Interface changes in a minibinder against a bacterial 4a-hydroxytetrahydrobiopterin dehydratase

The binder covers a surface made from one helix, one strand and the loops around them on 4a-hydroxytetrahydrobiopterin dehydratase, a bacterial enzyme. The target's helix offers Y27, L28, L31, V34 and A38, a mostly greasy face that ends in the acidic E42. Its strand runs from E49 to E53, with acidic residues at both ends and I50, L51 and L52 between them. H47, P48, W54 and H64 sit around the edges. All structures and binding outcomes described here are computed predictions, not measurements.

Target sequence: MPQIPGWNIIEVDGIEQLTCSFAFKDYLSALNFVNQVANLAEEEDHHPEILLEWGKVTVSWWSHKIKGLHKNDLIAAAKTDSLFSE

The starting design is a minibinder of 93 residues. Its first helix lies across the target's helix: R44 forms a salt bridge with E42 and a hydrogen bond to H47, R48 rests against A38, and I55 sits on Y27 and L31. Its third strand runs beside the target's strand, joined by backbone hydrogen bonds from I74 and L76, while R73 and R75 form salt bridges with E53 and E49. The loop before that strand places P71 on Y27 and W54. Each design below is compared with the baseline, meaning the best design so far.

Starting design: GPARVERTETIVVRVVVNGVTTDVTRTATYPADDAEAAAARAKRREGRSVADEAITRFARAQRAGREAPPPPRIRLAVDDDDVLTITLEFPPQ

The first design changes P to R at position 71, in the loop facing the target's Y27 and W54. It scores about level with the starting design, which remains the baseline. The arginine still rests on both aromatic residues, and the binder's R44 gains a salt bridge with the target's D45. Arginine's long side chain can plausibly lie against aromatic rings much as proline does, which would fit the even result.

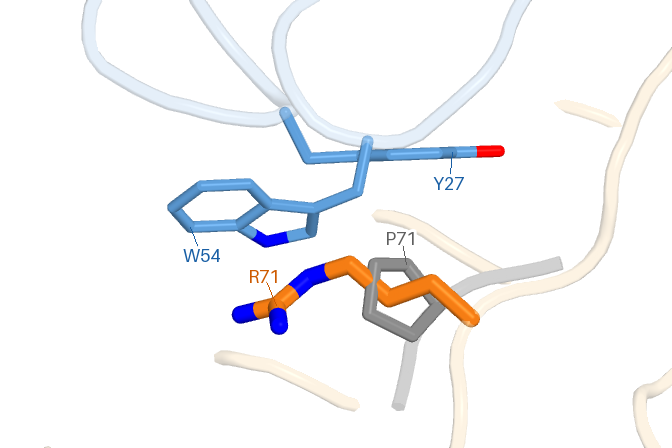
Close-up of P to R at position 71, with the old side chain in gray, the new one in orange, and the target's Y27 and W54 in blue. Here and below, any dashes link polar atoms that lie close in one sampled model; only those that persist from model to model count as bonds in the text.

The next design makes two changes in the first helix, A to L at position 39 and R to A at position 45. Together they score above the baseline, and this design becomes the new one. Neither residue has a steady contact with the target before or after, so the interface doesn't explain the predicted gain. Nor can the gain be divided between the two changes.

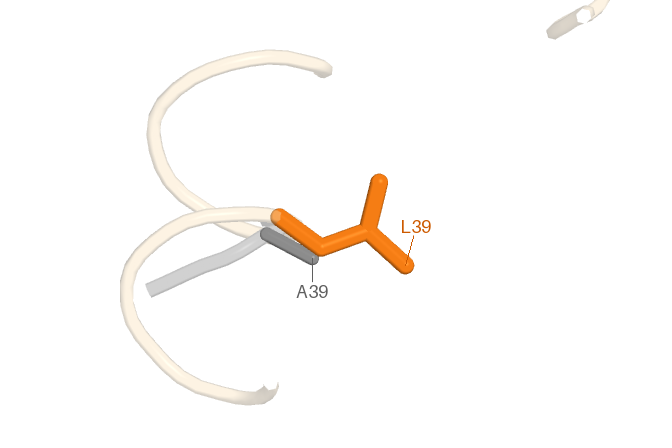
Close-up of A to L at position 39, where no target residue is close enough to be drawn.

V to Q at position 78 alters the third strand where it meets the target's H47. The modelled interaction gets weaker, and the baseline stays as it was. Valine sits against H47, whereas glutamine makes only marginal contact with H47 and H64. A likely reason is that a polar side chain replaces the small greasy one that fits there.

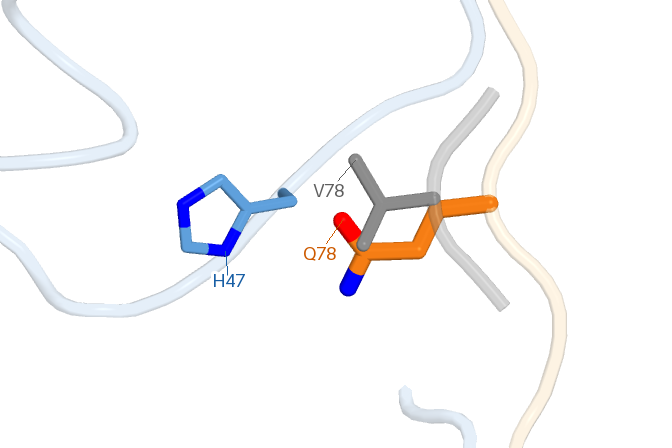
Close-up of V to Q at position 78, with the target's H47.

P to F at position 72 falls in the loop just before the third strand, near the target's Y27 and L52. The change is computed to be strongly unfavorable and is not kept. Phenylalanine does settle on Y27, and the binder's P69 moves onto W54, but neighboring P71 loses both Y27 and W54. The larger side chain may simply crowd P71 out of its place.

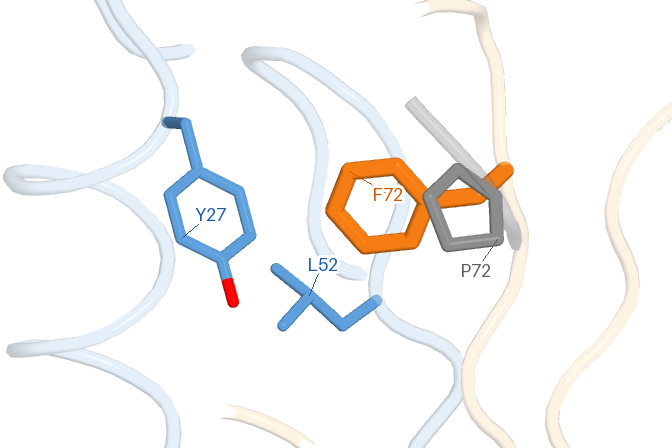
Close-up of P to F at position 72, with the target's Y27 and L52.

Another design combines R to D at position 41, in the first helix, with D to S at position 80, in the loop after the third strand. Predicted binding is much weaker, so the baseline is unchanged. R41 forms a salt bridge with the target's E42 that aspartate cannot make, and D80 gives up its hydrogen bond to H64 when it becomes serine. The binder's R44 also loses its hydrogen bond to H47. Placing a negative charge near acidic E42 is a plausible cause, though the pair doesn't show how much each change matters.

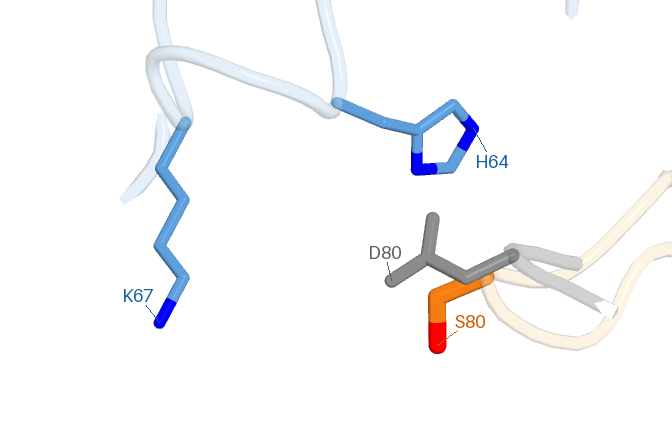
Close-up of D to S at position 80, with the target's H64 and K67.

P to K at position 71 is next, paired with R to Q at position 73, the first residue of the third strand. This design scores far below the baseline, which is retained. Lysine stays on Y27 and W54. Glutamine keeps a hydrogen bond to E53 but loses the salt bridge and the contact with L51. The lost charge pairing is the more visible difference, yet the two changes are not separated here.

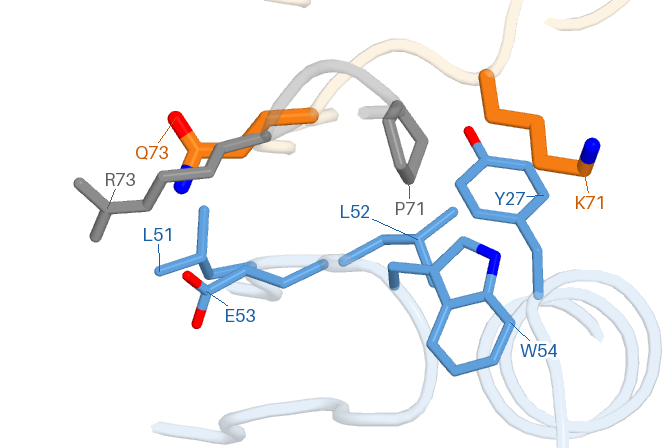
Close-up of R to Q at position 73 and P to K at position 71, with the target's Y27, L51, L52, E53 and W54.

With R to N at position 44, the change lies in the first helix, opposite the target's E42 and H47. The design is predicted to bind much worse, and the baseline holds. Asparagine keeps the hydrogen bond to H47 but has no salt bridge with E42. Being shorter and uncharged, it probably cannot replace what arginine offers an acidic partner.

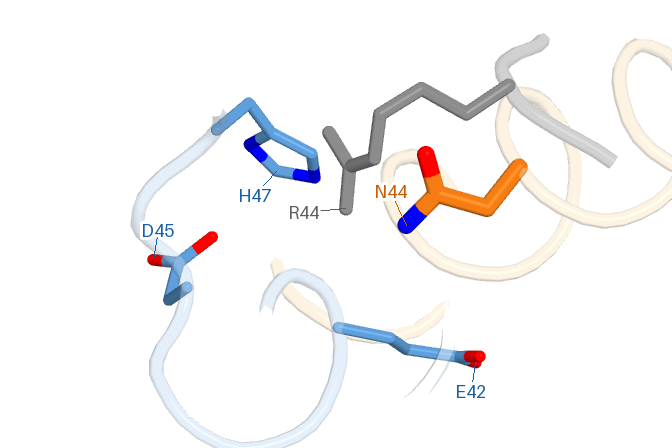
Close-up of R to N at position 44, with the target's E42, D45 and H47.

R to F at position 48 is one helical turn further along, above the target's A38. This design is predicted to bind better than the baseline and takes its place. The arginine it replaces makes only slight contact with A38, while phenylalanine sits firmly against it. Elsewhere, the binder's D52 gains a hydrogen bond to N35, I55 reaches L52 and A59 reaches Y27. A greasy aromatic ring plausibly suits this uncharged patch better than a charged chain does.

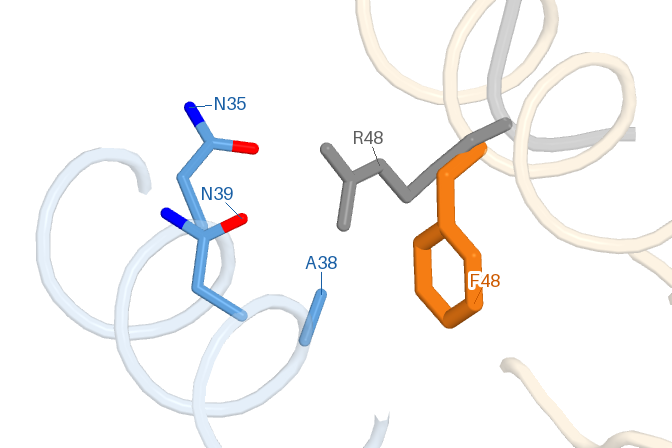
Close-up of R to F at position 48, with the target's N35, A38 and N39.

Two more helix changes come together, R to Q at position 44 and D to H at position 52. Predicted binding drops sharply, and the baseline is kept. Glutamine still lies near E42 and bonds to N39, but the salt bridge with E42 and the contacts with H47 are gone. Histidine at 52 trades the hydrogen bond to N35 for a faint touch on L31, and the binder's F58, A59 and P71 each lose a contact. Losing the positive charge at 44 is a reasonable suspect, but the pair leaves the share of each change open.

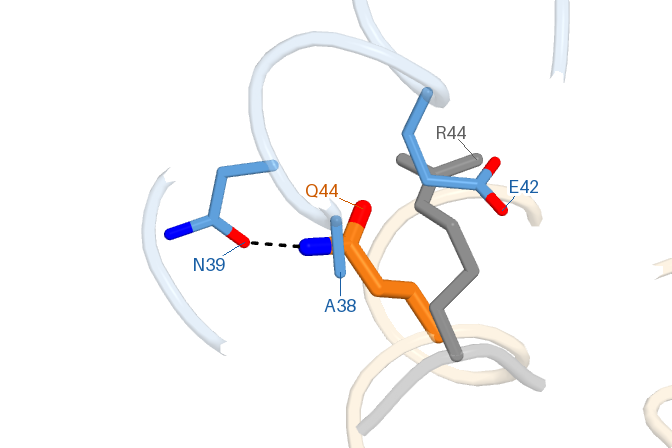
Close-up of R to Q at position 44, with the old binder laid onto the new pose and the target's A38, N39 and E42.

The following design changes D to V at position 52 and R to V at position 73. It is computed to be far less favorable than the baseline, which stands. V52 gives up the hydrogen bond to N35 and rests on L31 instead. V73 still touches L51 and E53 but has no charge with which to pair with E53. That missing salt bridge may weigh most, though this design alone cannot show it.

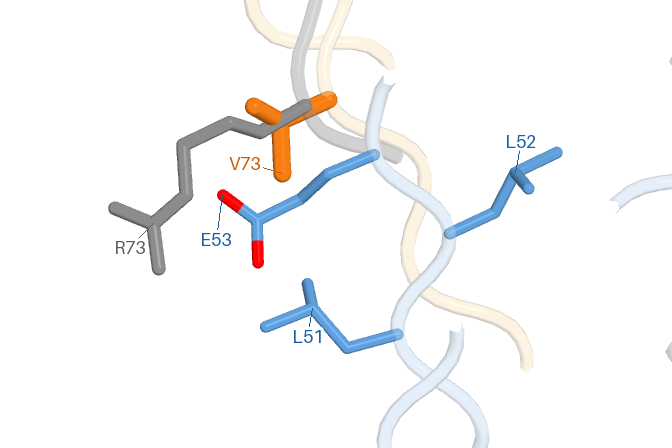
Close-up of R to V at position 73, with the target's L51, L52 and E53.

A to S at position 77 is a small change in the third strand, close to the target's P48 and E49. It scores below the baseline and is not adopted. The contacts at 77 itself hardly differ. The visible losses are in the helix, where D52 no longer bonds to N35 and both I55 and F58 leave Y27. Why one added hydroxyl should go with these shifts is not clear from the contacts.

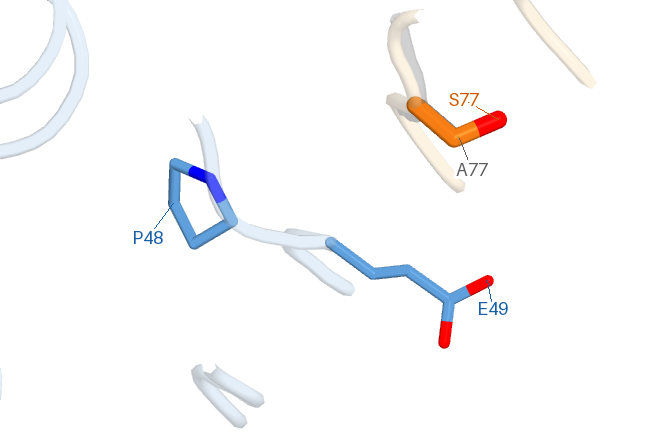
Close-up of A to S at position 77, with the target's P48 and E49.

V to D at position 78 returns to the strand residue beside H47. The modelled interaction becomes much weaker, and the baseline remains. Aspartate loses the side-chain contact with H47, though its backbone gains a hydrogen bond to H64. In the helix, D52, I55 and F58 each lose a contact as well. As with glutamine here, a polar side chain seems a poor substitute for valine's greasy one.

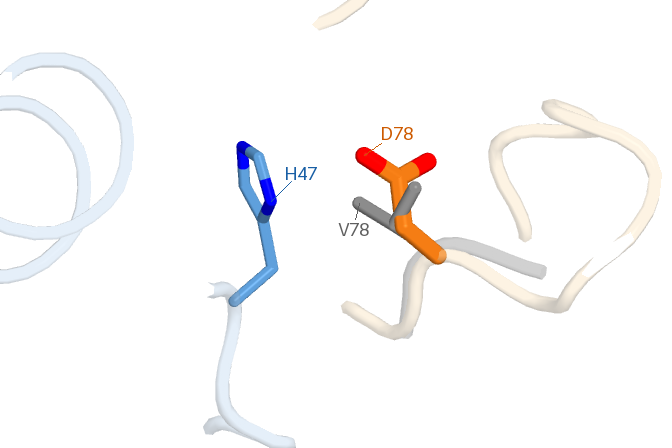
Close-up of V to D at position 78, with the target's H47.

F to R at position 48, which restores the starting residue, is joined by A to S at position 77. The design is predicted to bind much worse, so nothing is carried forward. Arginine again makes only slight contact with the target's A38, while serine now rests on E49. D52, I55 and F58 each lose a contact too. The result is in keeping with a preference for a greasy ring at 48, but serine also scores lower on its own, so the blame is shared.

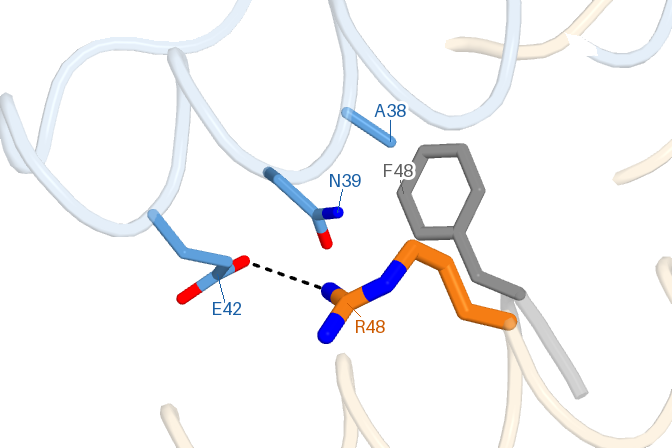
Close-up of F to R at position 48, with the target's A38, N39 and E42.

P to E at position 71 puts a negative charge in the loop over Y27 and W54. It scores far below the baseline, which is unchanged. Glutamate keeps W54 but loses Y27, and the binder's F58 and A59 also lose contacts with the target's helix. A negative charge is probably unwelcome on a surface that already carries E49 and E53.

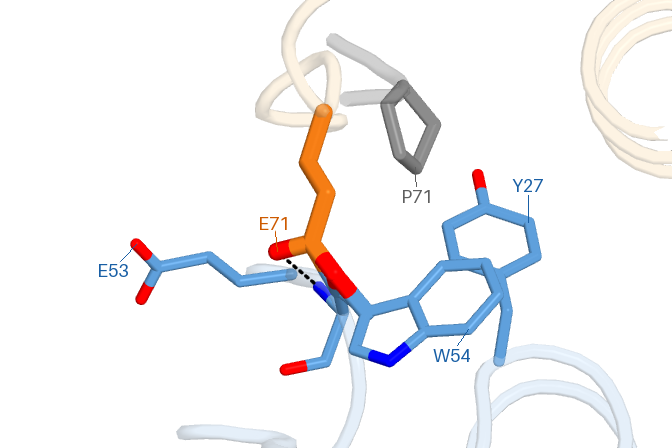
Close-up of P to E at position 71, with the target's Y27, E53 and W54.

P to I at position 72 tests the neighboring loop residue again. Predicted binding is far weaker, and the baseline is retained. Isoleucine gains a backbone hydrogen bond with the target's L52, yet F58 and P71 leave Y27 and A59 leaves L28. Proline restricts the backbone in a way isoleucine does not, so a shift in the loop is a possible explanation.

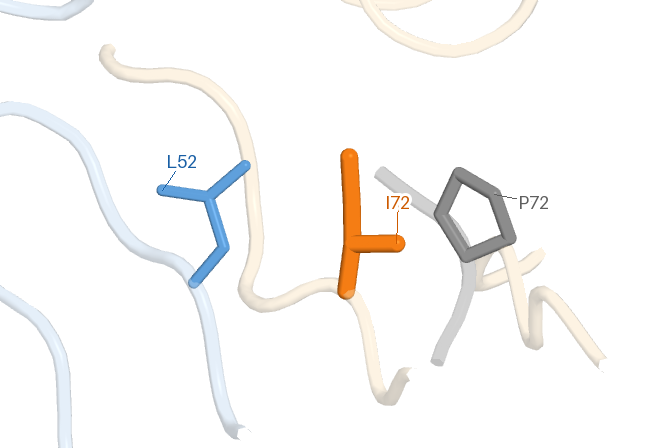
Close-up of P to I at position 72, with the old binder laid onto the new pose and the target's L52.

R to E at position 73 reverses the charge opposite the target's E53. The change is computed to be highly unfavorable and is dropped. Where arginine forms a salt bridge, glutamate sits against E53 with a charge of the same sign. R44, F48 and D52 also lose contacts in the helix. Repulsion between the two acidic side chains is the likely reason.

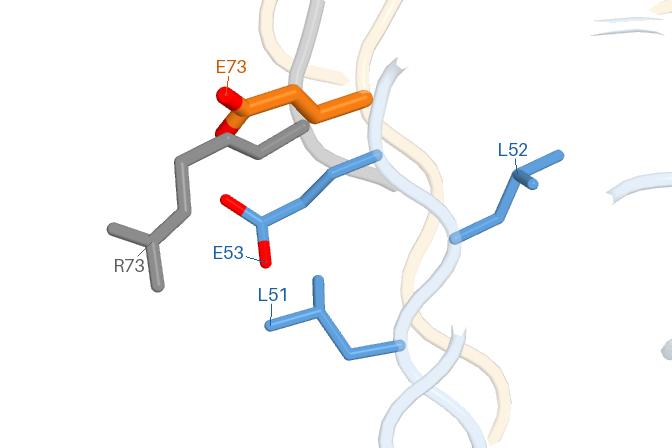
Close-up of R to E at position 73, with the target's L51, L52 and E53.

A to S at position 38 of the binder now accompanies F to R at position 48. This pair scores far below the baseline, which stays in place. Binder residue 38 has no steady contact with the target in either form. R48 still rests on the target's A38, but D52 loses its bond to N35 and I55 leaves Y27. Exchanging a greasy ring for a charged chain may again be costly, although the serine's part is unknown.

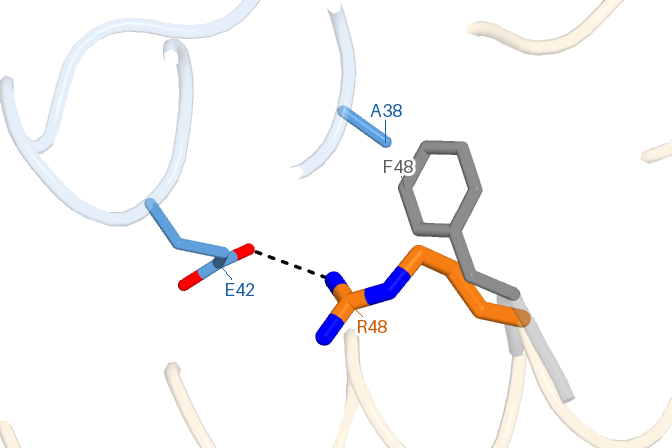
Close-up of F to R at position 48, with the target's A38 and E42.

L to Y at position 76 lies mid-strand, where the binder's backbone pairs with the target's I50. The design scores above the baseline and replaces it. The backbone pairing is kept, and the tyrosine side chain now reaches V34 and I50. V78 gains a backbone hydrogen bond to H64, while D52, I55 and A59 each lose a contact. The larger aromatic side chain plausibly covers more of the greasy surface than leucine does.

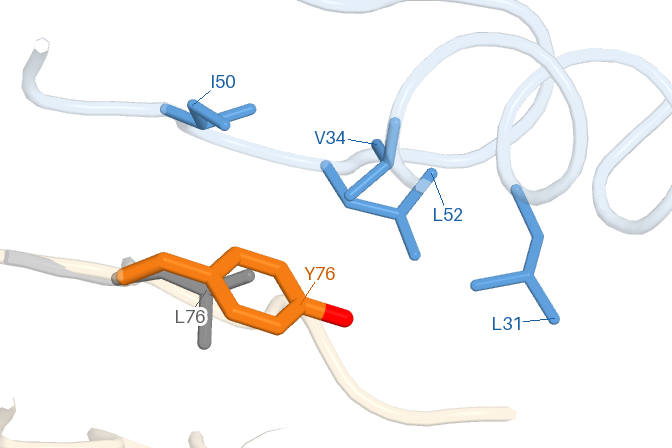
Close-up of L to Y at position 76, with the target's L31, V34, I50 and L52.

A to G at position 77 and V to Y at position 78 change two adjacent strand residues. Together they are predicted to bind much worse, and the baseline is not replaced. Y78 keeps its contact with H47 and adds a hydrogen bond to E42, but the binder's R44 loses its salt bridge with E42 and all contact with H47. The bulky tyrosine may displace R44, though glycine's effect cannot be separated from it.

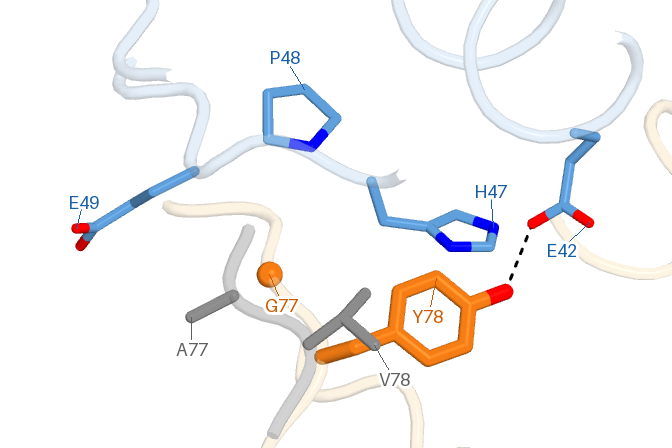
Close-up of V to Y at position 78 and A to G at position 77, with the target's E42, H47, P48 and E49.

The best design overall is therefore the one with L39, A45, F48 and Y76, and it is predicted to bind far better than the starting design. Its modelled interface is confident. R44 holds E42 and H47, F48 covers A38, Y76 reaches V34 and I50, and R73 and R75 pair with E53 and E49.

Final design: GPARVERTETIVVRVVVNGVTTDVTRTATYPADDAEAALARAKRAEGFSVADEAITRFARAQRAGREAPPPPRIRYAVDDDDVLTITLEFPPQ

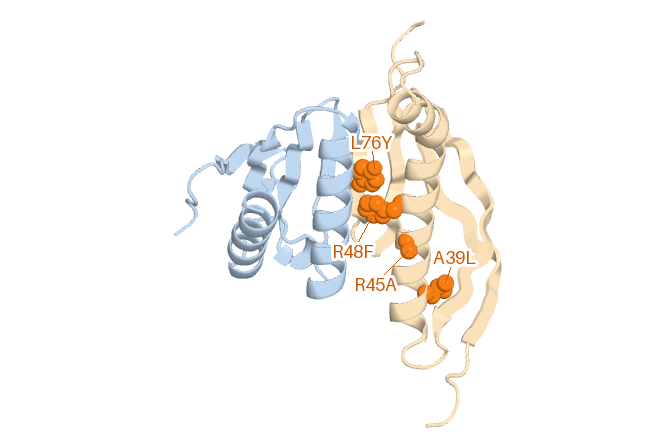
The whole final complex, with the target in pale blue, the binder in pale orange, and the side chains that differ from the start shown as orange spheres.

Taken together, the predictions favor a binder that answers this target's acidic residues with positive charge and its greasy patches with hydrophobic or aromatic side chains. Arginine at 44, facing E42 and H47, and arginine at 73, facing E53, appear to carry much of the interface. Asparagine at 44 and glutamate at 73 each score far lower on their own, and the other replacements there also fail, though always alongside a second change. R75 makes a similar salt bridge with E49 but is never varied, so its importance is only presumed.

Over the target's A38, position 48 favors phenylalanine over arginine. At 76, tyrosine is favored over leucine, adding side-chain contact while keeping the backbone pairing with I50. Position 78 favors the compact, greasy valine: glutamine and aspartate are both predicted to weaken binding, and tyrosine does no better in its one pairing. Alanine is the safest choice at 77, where serine alone scores lower.

In the loop, proline at 72 is favored over both phenylalanine and isoleucine. Position 71 needs a side chain that can rest on Y27 and W54. Proline does this, arginine is about equal in the starting design, and glutamate is best avoided. The predicted gain from L39 and A45 is real within the model but unexplained by contacts, a reminder that residues away from the target can matter too. Above all, the predictions advise against adding negative charge beside E42 or E53, and against giving up a salt bridge for a merely polar contact.